# Reading a Binder Interface, Edit by Edit

The target is anaerobic ribonucleoside-triphosphate reductase activating protein from Peptoniphilus, possibly a single domain of it.

Target sequence: MNYGNYAQIRPLDVANGPGIRVSVFVTGCSRKCKNCFNEPYQDPSYGDPWTEETTKTLIEYLSRPEVAGLTLLGGEPMENTWLHKVLADVKKEIPTSVWIYSGFTFEEILADPEKLKLLEACDVLVDGPFVEAKKNLKLAFRGSENQRILDIPKSLKAHKAIKKERDD

Starting minibinder, the first current lead: DLEEFIKEYGQELIKDRKELEELREEAIKEGSSESLFRFLKKAPTFIRAMKIFLELVKKYEKENQ

Backbone model:
Amino acid sequence: MNYGNYAQIRPLDVANGPGIRVSVFVTGCSRKCKNCFNEPYQDPSYGDPWTEETTKTLIEYLSRPEVAGLTLLGGEPMENTWLHKVLADVKKEIPTSVWIYSGFTFEEILADPEKLKLLEACDVLVDGPFVEAKKNLKLAFRGSENQRILDIPKSLKAHKAIKKERDD
Amino acid sequence: DLEEFIKEYGQELIKDRKELEELREEAIKEGSSESLFRFLKKAPTFIRAMKIFLELVKKYEKENQ
């Protein structure tokens, strides 16, 4: 099993999901968006290789009782489907809430078996690319109005995007 | 250990403040809608991070009266 690369792990992040979360920023993004906030993370060779030690460190961070869960983002997590193995390994040791960000929509992810496999291991999807014309400072955990916060189990059961009910 | 967690979180807040300062400087230097948006989006997030810090400290003080 080949892992990919990651740019950083933020063990105490409040910007990318509810509560204090561990955020994993992966690298690689074929979208090559102009004005992307994380342009260095677009290069799949940027950052450090993920290893089994990285997974052990992630489990240690997630084991702290003040930590609410795990968030996957960075470049494009849905082009890093090796993450499903990481999630499987983590969940053997500790139950955790998993948020995942993707520039792909829920509908695009459903059409790709490898992306779907990763999606099935997650709880909440923030989907859609950042769109400058639709930017909105008031949105929680996303930057533009086209992006959705979706309940993955409900969306998969219904075979359509179901927005997650308000957490606060 | 809650005390150690609070210390670690405090160190993360120092990094977050530095990142916010960098975004502010970038917004001034570039003067673009994009750079301003990044700064203004981060500021409320930092405020929420500070509120969480205060709640952690309050919990610690209550447990160690």
């Amino acid at each position: 099993m080949n892992y990919g690369n990651y740019a950083q792990i933020r063990p105490l992040d409040v910007a990318n999901g509810p509560g204090i979360r561990v955020s994993v920023f992966v690298t690689g993004c074929s979208r090559k968006c102009k004005n992307c906030f994380n342009e260095p993370y677009q290069d799949p060779s940027y950052g450090d290789p993920w290893t089994e030690e990285t997974t052990k460190t992630l489990i240690e961070y997630l084991s702290r009782p003040e930590v609410a869960g795990l968030t996957l983002l960075g470049g494009e997590p849905m082009e890093n489907t090796w993450l499903h193995k990481v999630l499987a390994d983590v969940k053997k040791e500790i139950p955790t809430s998993v948020w995942i960000y993707s520039g792909f929509t829920f509908e695009e992810i459903l059409a790709d078996p490898e992306k779907l496999k990763l999606l099935e291991a997650c709880d909440v999807l923030v989907d859609g690319p950042f769109v400058e014309a639709k930017k909105n400072l008031k949105l929680a955990f996303r930057g533009s109005e086209n992006q959705r916060i979706l309940d993955i189990p409900k969306s998969l059961k219904a075979h359509k995007a179901i927005k997650k009910e308000r957490d606060d | 250990d809650l005390e150690e967690f609070i210390k670690e979180y405090g160190q993360e807040l120092i990094k977050d403040r530095k990142e916010l300062e960098e975004l502010r400087e970038e917004a001034i230097k570039e003067g673009s809608s994009e750079s301003l948006f990044r700064f203004l989006k981060k500021a409320p997030t930092f405020i929420r991070a500070m509120k969480i810090f205060l709640e952690l400290v309050k919990k610690y003080e209550k447990e160690n009266q």

All structures and effects here were computed from models of the interface, not measured in an experiment.

## E8L, F37L, A49L

This variant placed leucine at one helix 1 position (E8L) and two helix 2 positions (F37L, A49L). It ranked far lower than the current lead, which stayed in place. In the lead, the binder's E8 formed a salt bridge with the target's R64, and the binder's F37 packed against the target's F37, F130, K135, N136 and L137. The variant's modelled pose was too uncertain to read new contacts. Leucine has no charge to pair with R64, which may have contributed.

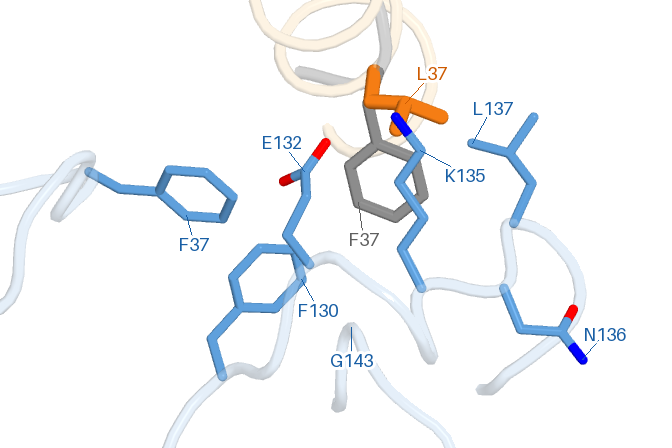
Close-up of F37L, laid onto the earlier design's pose, with the old side chain gray, the new one orange and the target's residues, including F37, F130 and L137, blue. Only one of the repeated predictions is pictured each time, with dashes for its possible hydrogen bonds; only those that persist from model to model count as bonds in the text.

## F5L, F37Q, K41M

F5L sat on helix 1, F37Q and K41M on helix 2. Together they were predicted to diminish binding greatly, so the lead was kept. The binder's F5 had packed against the target's L12, I20, R64, E66 and V67, while K41 had hydrogen-bonded to the backbone of the target's L139 and R142. No new contacts could be read with confidence. Two aromatic rings and a positive charge went at once, a plausible but unseparated set of losses.

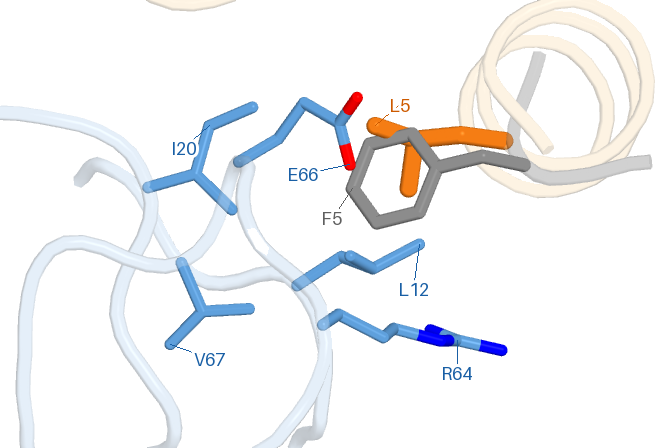
Close-up of F5L beside the target's L12, I20, R64, E66 and V67.

## E8D, Y9F, E34R

Here E8D and Y9F changed helix 1, and E34R changed helix 2. The variant came out ahead in the prediction and became the current lead. D8 kept the salt bridge with the target's R64, and F9 still packed on L12 and I20 while adding V14. At position 34, glutamate had sat near the target's E132, a like charge. R34 instead hydrogen-bonded to the backbone of the target's N35 and C36. Relief of that repulsion probably helped, though the three edits were not tested apart.

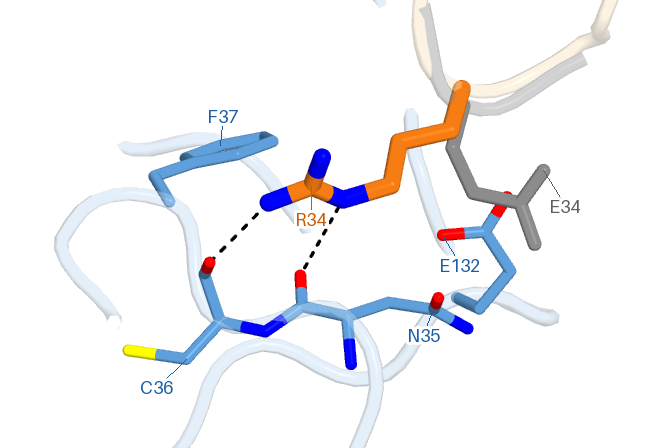
Close-up of E34R near the target's N35, C36, F37 and E132.

## E12Q, K29R, A49G, V57I

Two edits fell on helix 1 (E12Q, K29R) and two on helix 2 (A49G, V57I). The set was favored by the calculation, and all four edits were carried forward in a new current lead. Q12 kept its packing on the target's L12 but gave up a salt bridge with R10 and packing on P11. Positions 29 and 57 had no steady target contact before or after, and position 49 only grazed V14. These contacts do not explain the gain.

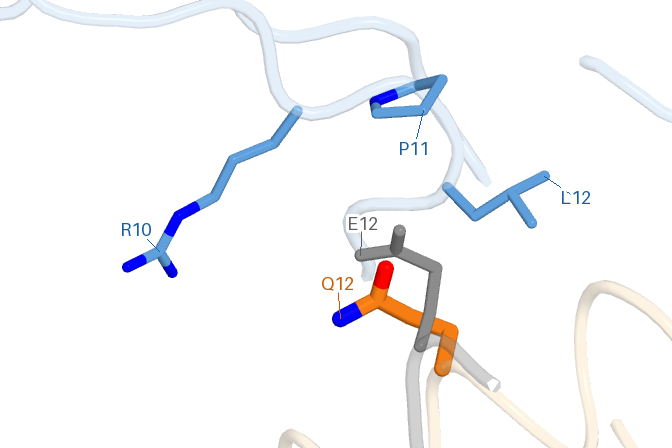
Close-up of E12Q with the target's R10, P11 and L12.

## L2F, F9L, D16Q, K41M

With L2F, F9L and D16Q on helix 1 and K41M on helix 2, this variant fell far behind in the prediction, and the lead stood. F2 made only marginal contact with the target's E66, where L2 had packed. L9 packed on L12 rather than V14 and I20. M41 still packed on L137 but lost the hydrogen bonds to the backbone of L139 and R142. Methionine's nonpolar side chain could not replace those polar contacts, one likely cost among several.

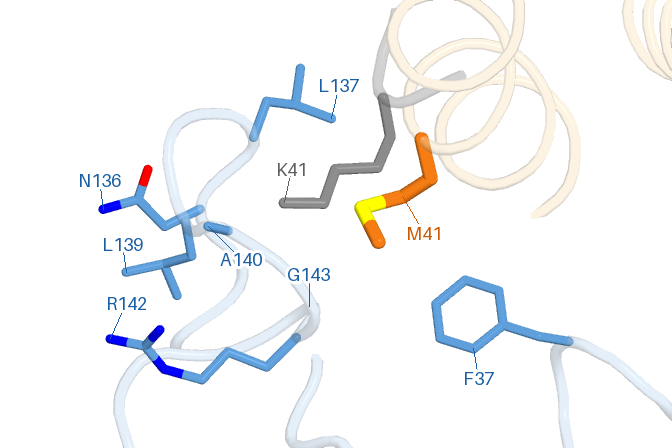
Close-up of K41M around the target's F37, L137, L139, R142 and G143.

## F9Y, F37Y, I52M

F9Y lay on helix 1, F37Y and I52M on helix 2. The combination was predicted to be harmful, and the lead did not change. Yet Y9 and M52 each kept their old contacts and added one, to the target's L12 and V14 respectively. Y37 gained a hydrogen bond to the backbone of G143 while losing its packing on N136. The contact list does not account for the lower rank.

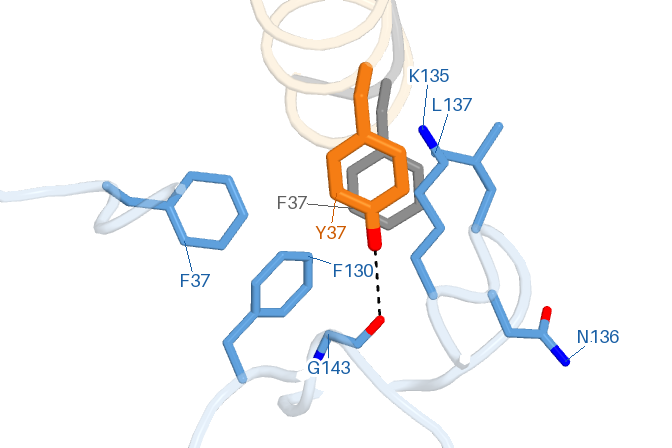
Close-up of F37Y beside the target's F37, F130, K135, N136, L137 and G143.

## L2A, F5D, D8Q, F9M

All four edits, L2A, F5D, D8Q and F9M, were on helix 1. The calculation strongly disfavored them, leaving the lead unchanged. They replaced F5's broad packing, D8's salt bridge with the target's R64, L2's packing on E66 and F9's packing on V14 and I20. The new pose was not confident enough to interpret. F5D put a negative charge where a greasy ring had packed near the target's own negative E66, a probable liability.

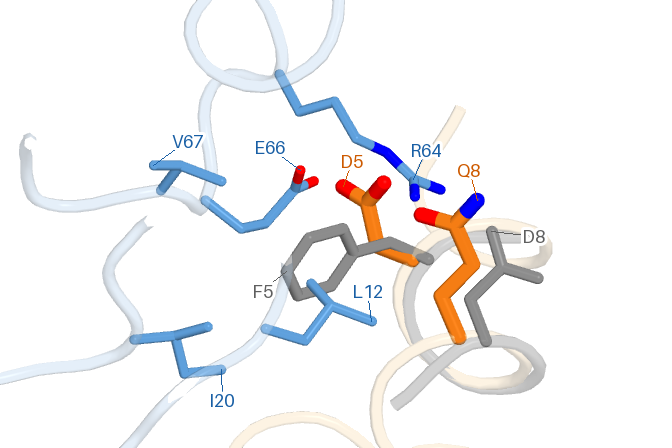
Close-up of F5D and D8Q, laid onto the earlier design's pose, near the target's L12, R64 and E66.

## F9W, K42H, R48H

F9W enlarged a helix 1 ring, while K42H and R48H altered helix 2. The variant ranked far below the lead, which was retained. In that lead, F9 packed on the target's V14 and I20, and R48 packed on F141 and hydrogen-bonded to the backbone of V14. K42 sat near R10, a like charge. The variant's contacts could not be modelled reliably. Tryptophan may simply have been too large for position 9, but the histidines confound that reading.

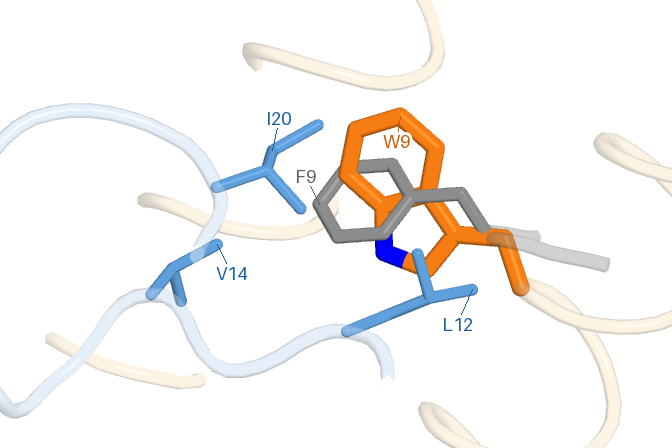
Close-up of F9W with the target's L12, V14 and I20.

## F5K, D8L, E19Y, R34N

Helix 1 received F5K, D8L and E19Y; helix 2 received R34N. A large loss in binding was predicted, and the lead remained. K5 made a salt bridge with the target's E66 but gave up the hydrophobic packing of F5. L8 and Y19 lost salt bridges with R64 and R10. N34 still packed on N35 but no longer hydrogen-bonded to the backbone of N35 and C36. One new charge pair apparently could not repay so many losses.

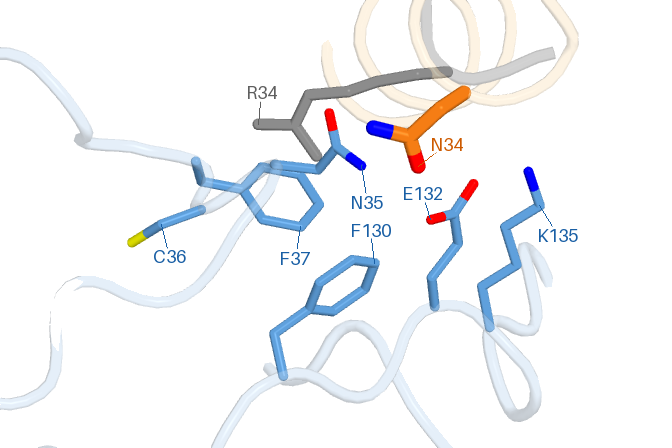
Close-up of R34N near the target's N35, C36, F37 and E132.

## E4Y, R38W, T45M

E4Y was on helix 1, R38W and T45M on helix 2. The variant came out behind in the prediction, so none of the edits was kept. Y4, like E4, hardly met the target's R64. W38 added packing on F130 and a hydrogen bond to the backbone of N35. M45 exchanged V14 for F141 while holding A15. Elsewhere, F5 lost V67 and S33 lost its hydrogen bond to K135. Added bulk may have disturbed these neighbors, though the cause is uncertain.

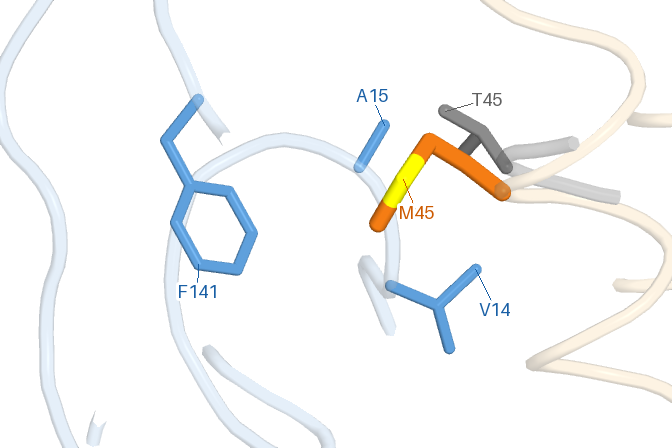
Close-up of T45M beside the target's V14, A15 and F141.

## F5D, D8W, R34F, G49F

F5D and D8W changed helix 1, while R34F and G49F changed helix 2. Together they were predicted to be very harmful, and the lead survived. The edits removed F5's ring, D8's negative charge opposite the target's R64, and R34's positive charge near E132. G49 had only skimmed V14. No trustworthy pose emerged for the new side chains. Loss of charge at both 8 and 34 is a reasonable partial explanation.

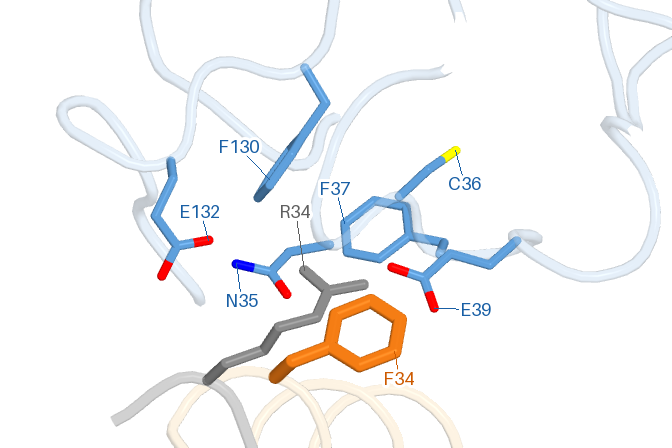
Close-up of R34F around the target's N35, C36, F37 and E132.

## E19Q, R34W, K41W, R48V

E19Q sat on helix 1; R34W, K41W and R48V sat on helix 2. The calculation placed this variant far below the lead, which was kept. Q19 merely brushed the target's R10, losing a salt bridge. W34 packed on N35, C36, F37 and F130 but lost its backbone hydrogen bonds. W41 kept one such bond, to R142, and V48 had no steady contact. The variant shed much of its polar contact, which extra aromatic packing apparently did not offset.

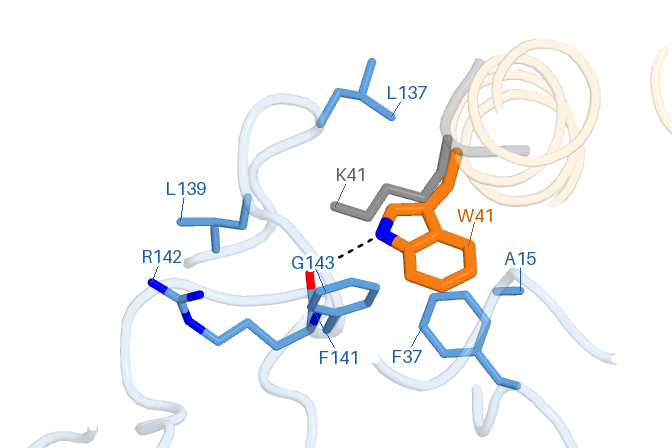
Close-up of K41W with the target's F37, L137, L139, R142 and G143.

## L2M, F37Y, K42F, I52T

L2M changed helix 1, and F37Y, K42F and I52T changed helix 2. Predicted binding dropped sharply, so the lead was unchanged. M2 still packed on the target's E66. Y37 again gained a hydrogen bond to the backbone of G143 and lost N136. F42 made no steady contact, and T52 packed on I20 but not G19. Threonine is smaller and more polar than isoleucine, perhaps part of the problem, but the size of the drop remains unexplained.

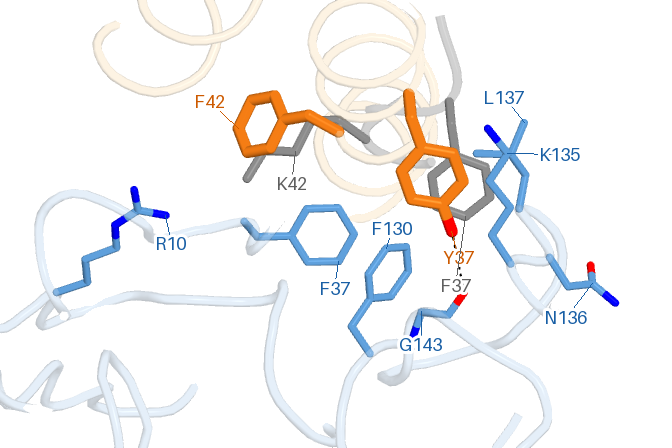
Close-up of F37Y and K42F near the target's R10, F37, F130, L137 and G143.

## S33Y, F37L, R38F, K41S

All of these edits, S33Y, F37L, R38F and K41S, clustered on helix 2. The variant ranked far lower, and the lead carried on. Y33 lost the hydrogen bond to the target's K135. L37 packed only on L137, F38 hardly reached F37, and S41 kept L137 but not its backbone hydrogen bonds. Leucine and serine are smaller than the residues they replaced, which probably left this patch poorly covered.

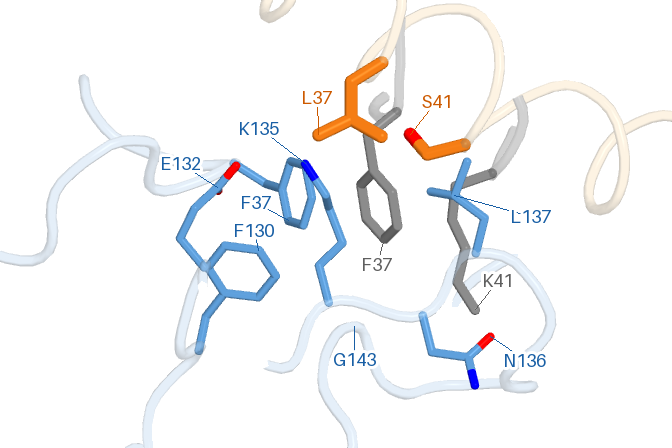
Close-up of F37L and K41S beside the target's F37, F130, K135, N136 and L137.

## F5K, F9A, S33A, G49E

F5K and F9A were on helix 1, S33A and G49E on helix 2. This combination was heavily disfavored by the calculation, and the lead held. Both helix 1 phenylalanines disappeared, along with the S33 hydroxyl that had served the hydrogen bond to the target's K135. The model offered no dependable new contacts. Removing two large hydrophobic rings together likely weakened the predicted packing.

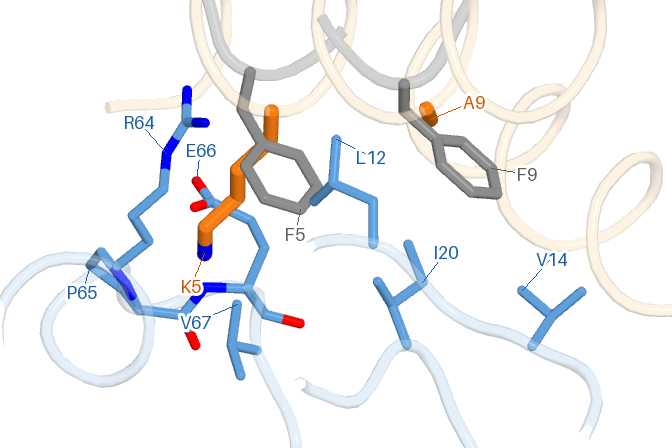
Close-up of F5K and F9A, laid onto the earlier design's pose, with the target's L12, V14, I20, R64 and E66.

## E19Q, K41Y, I52Y

With E19Q on helix 1 and K41Y and I52Y on helix 2, the variant was predicted to be essentially harmless: it ranked about level with the lead, which was not replaced. Q19 lost the salt bridge with the target's R10. Y41 kept packing on L137 and a hydrogen bond to the backbone of R142, and added packing on R142 and G143. Y52 added V14 and a hydrogen bond to the backbone of G19. These gains may have balanced the lost charge pair.

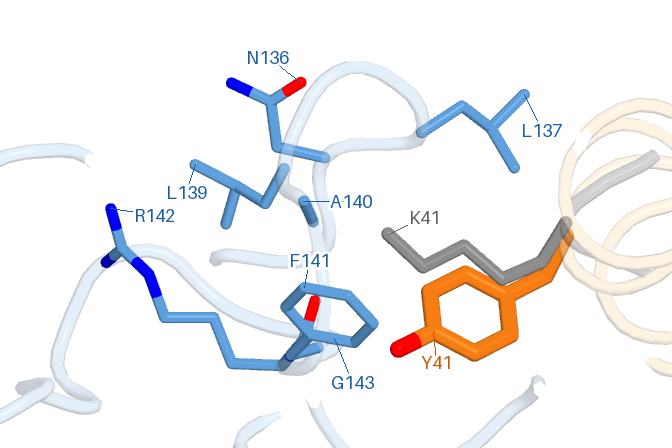
Close-up of K41Y near the target's L137, L139, F141, R142 and G143.

## F5I, D8N, D16H, G49Q

F5I, D8N and D16H altered helix 1, and G49Q altered helix 2. The variant was predicted to bind far more weakly, so the lead stayed. I5 was hydrophobic but not aromatic, and N8 was close to aspartate in size but lacked its charge for the target's R64. D16 had made no steady contact. The new pose was not confident, so the shares of blame are unknown; losing the charge at position 8 is one likely factor.

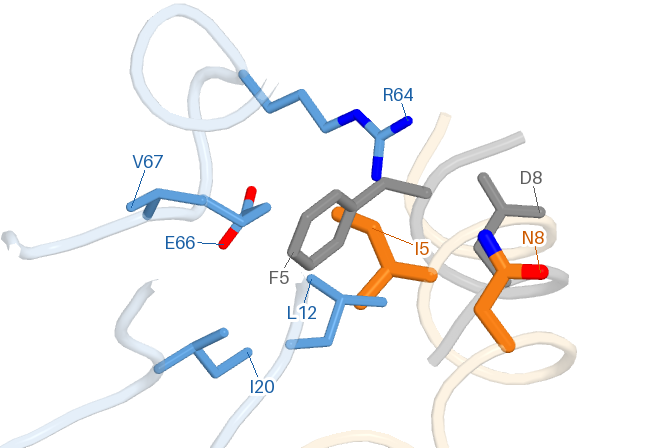
Close-up of F5I and D8N beside the target's L12, I20, R64, E66 and V67.

## E4D, F5M, T45Q

E4D and F5M sat on helix 1, T45Q on helix 2. Again the variant landed far behind the lead, which was kept. M5 retained the target's L12, I20, R64 and E66 but traded V67 for P65. D4 gained a hydrogen bond to R64 through its own backbone, and Q45 kept A15 but lost V14. R34 also lost its hydrogen bond to the backbone of N35. Methionine's lack of a ring may have mattered, since contact partners alone do not explain so large a fall.

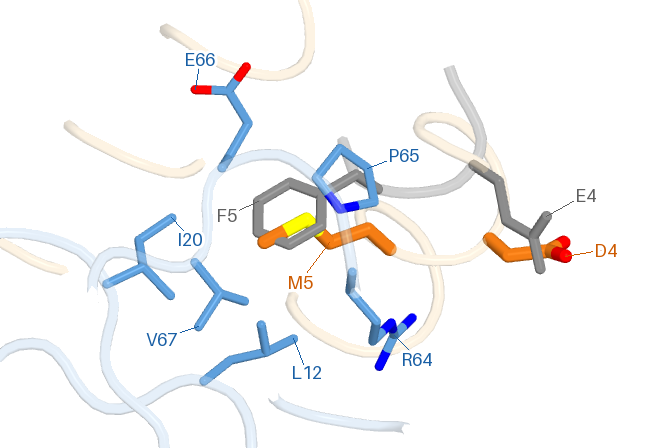
Close-up of F5M and E4D around the target's L12, I20, R64, P65 and E66.

## D16E, S33A, F37W

D16E changed helix 1, and S33A and F37W changed helix 2. The variant ranked lower, leaving the lead as it was. E16, like D16, had no steady contact. A33 lost the hydrogen bond to the target's K135, as expected without a hydroxyl. W37 kept F37, K135, N136 and L137 but lost F130. Salt bridging from E19 to R10 also vanished, so the decline cannot be assigned to one edit.

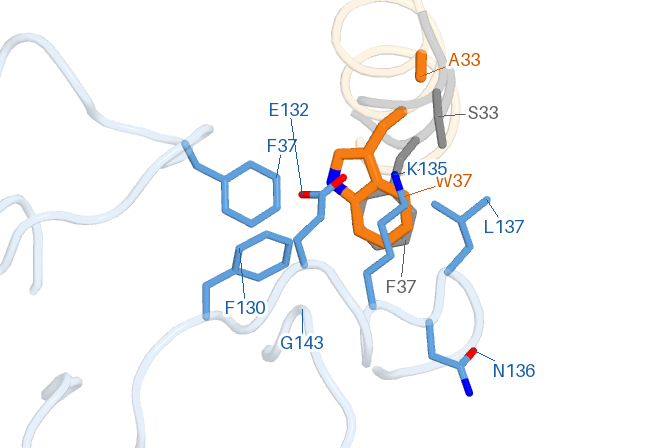
Close-up of F37W and S33A with the target's F37, F130, K135, N136 and L137.

## The best design

The best design overall was the variant that introduced E12Q, K29R, A49G and V57I on top of E8D, Y9F and E34R. It ranked far higher than the starting design, with a confident modelled interface. Whether it really binds is unknown.

Final sequence: DLEEFIKDFGQQLIKDRKELEELREEAIREGSSRSLFRFLKKAPTFIRGMKIFLELIKKYEKENQ

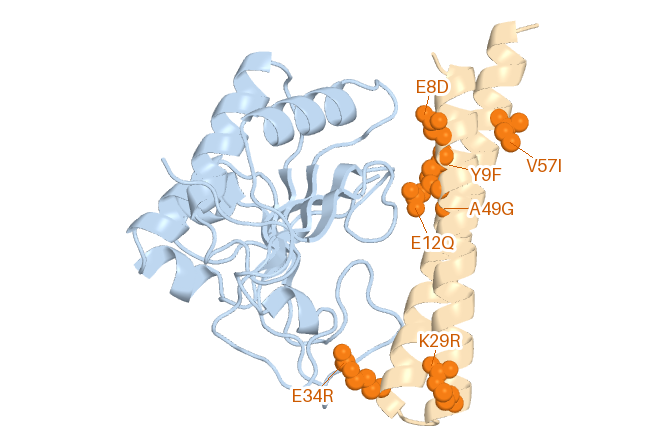
The whole final complex, with the target pale blue, the binder pale orange and the side chains that differ from the start shown as orange spheres.

## What this target wants from a binder

The predictions favor two phenylalanines on helix 1. F5 covers the target's L12, I20, R64, E66 and V67; every replacement tried, whether aliphatic or charged, appeared in a far lower-ranked variant. F9 faces V14 and I20, and neither larger nor smaller substitutes came out ahead. On helix 2, F37 serves the patch around the target's F37, F130 and L137, where even tyrosine and tryptophan appeared only in losing variants.

Charge matters between these rings. Position 8 favors a short acidic side chain facing R64, and position 34 favors arginine, which reaches the backbone of N35 and C36 near the acidic E132. R48 and S33 also supply polar contacts that no tested replacement improved on. Position 41 suits lysine, though tyrosine was tolerated in one combination, as were E19Q and I52Y alongside it.

The predictions advise against uncharged residues at 8, a negative charge at 34, and trading the rings at 5, 9 or 37 for aliphatic side chains. Keeping position 49 small is a weaker suggestion, because larger residues there always came with other edits. That caution applies throughout: no edit was tested alone, so these are patterns, not proofs.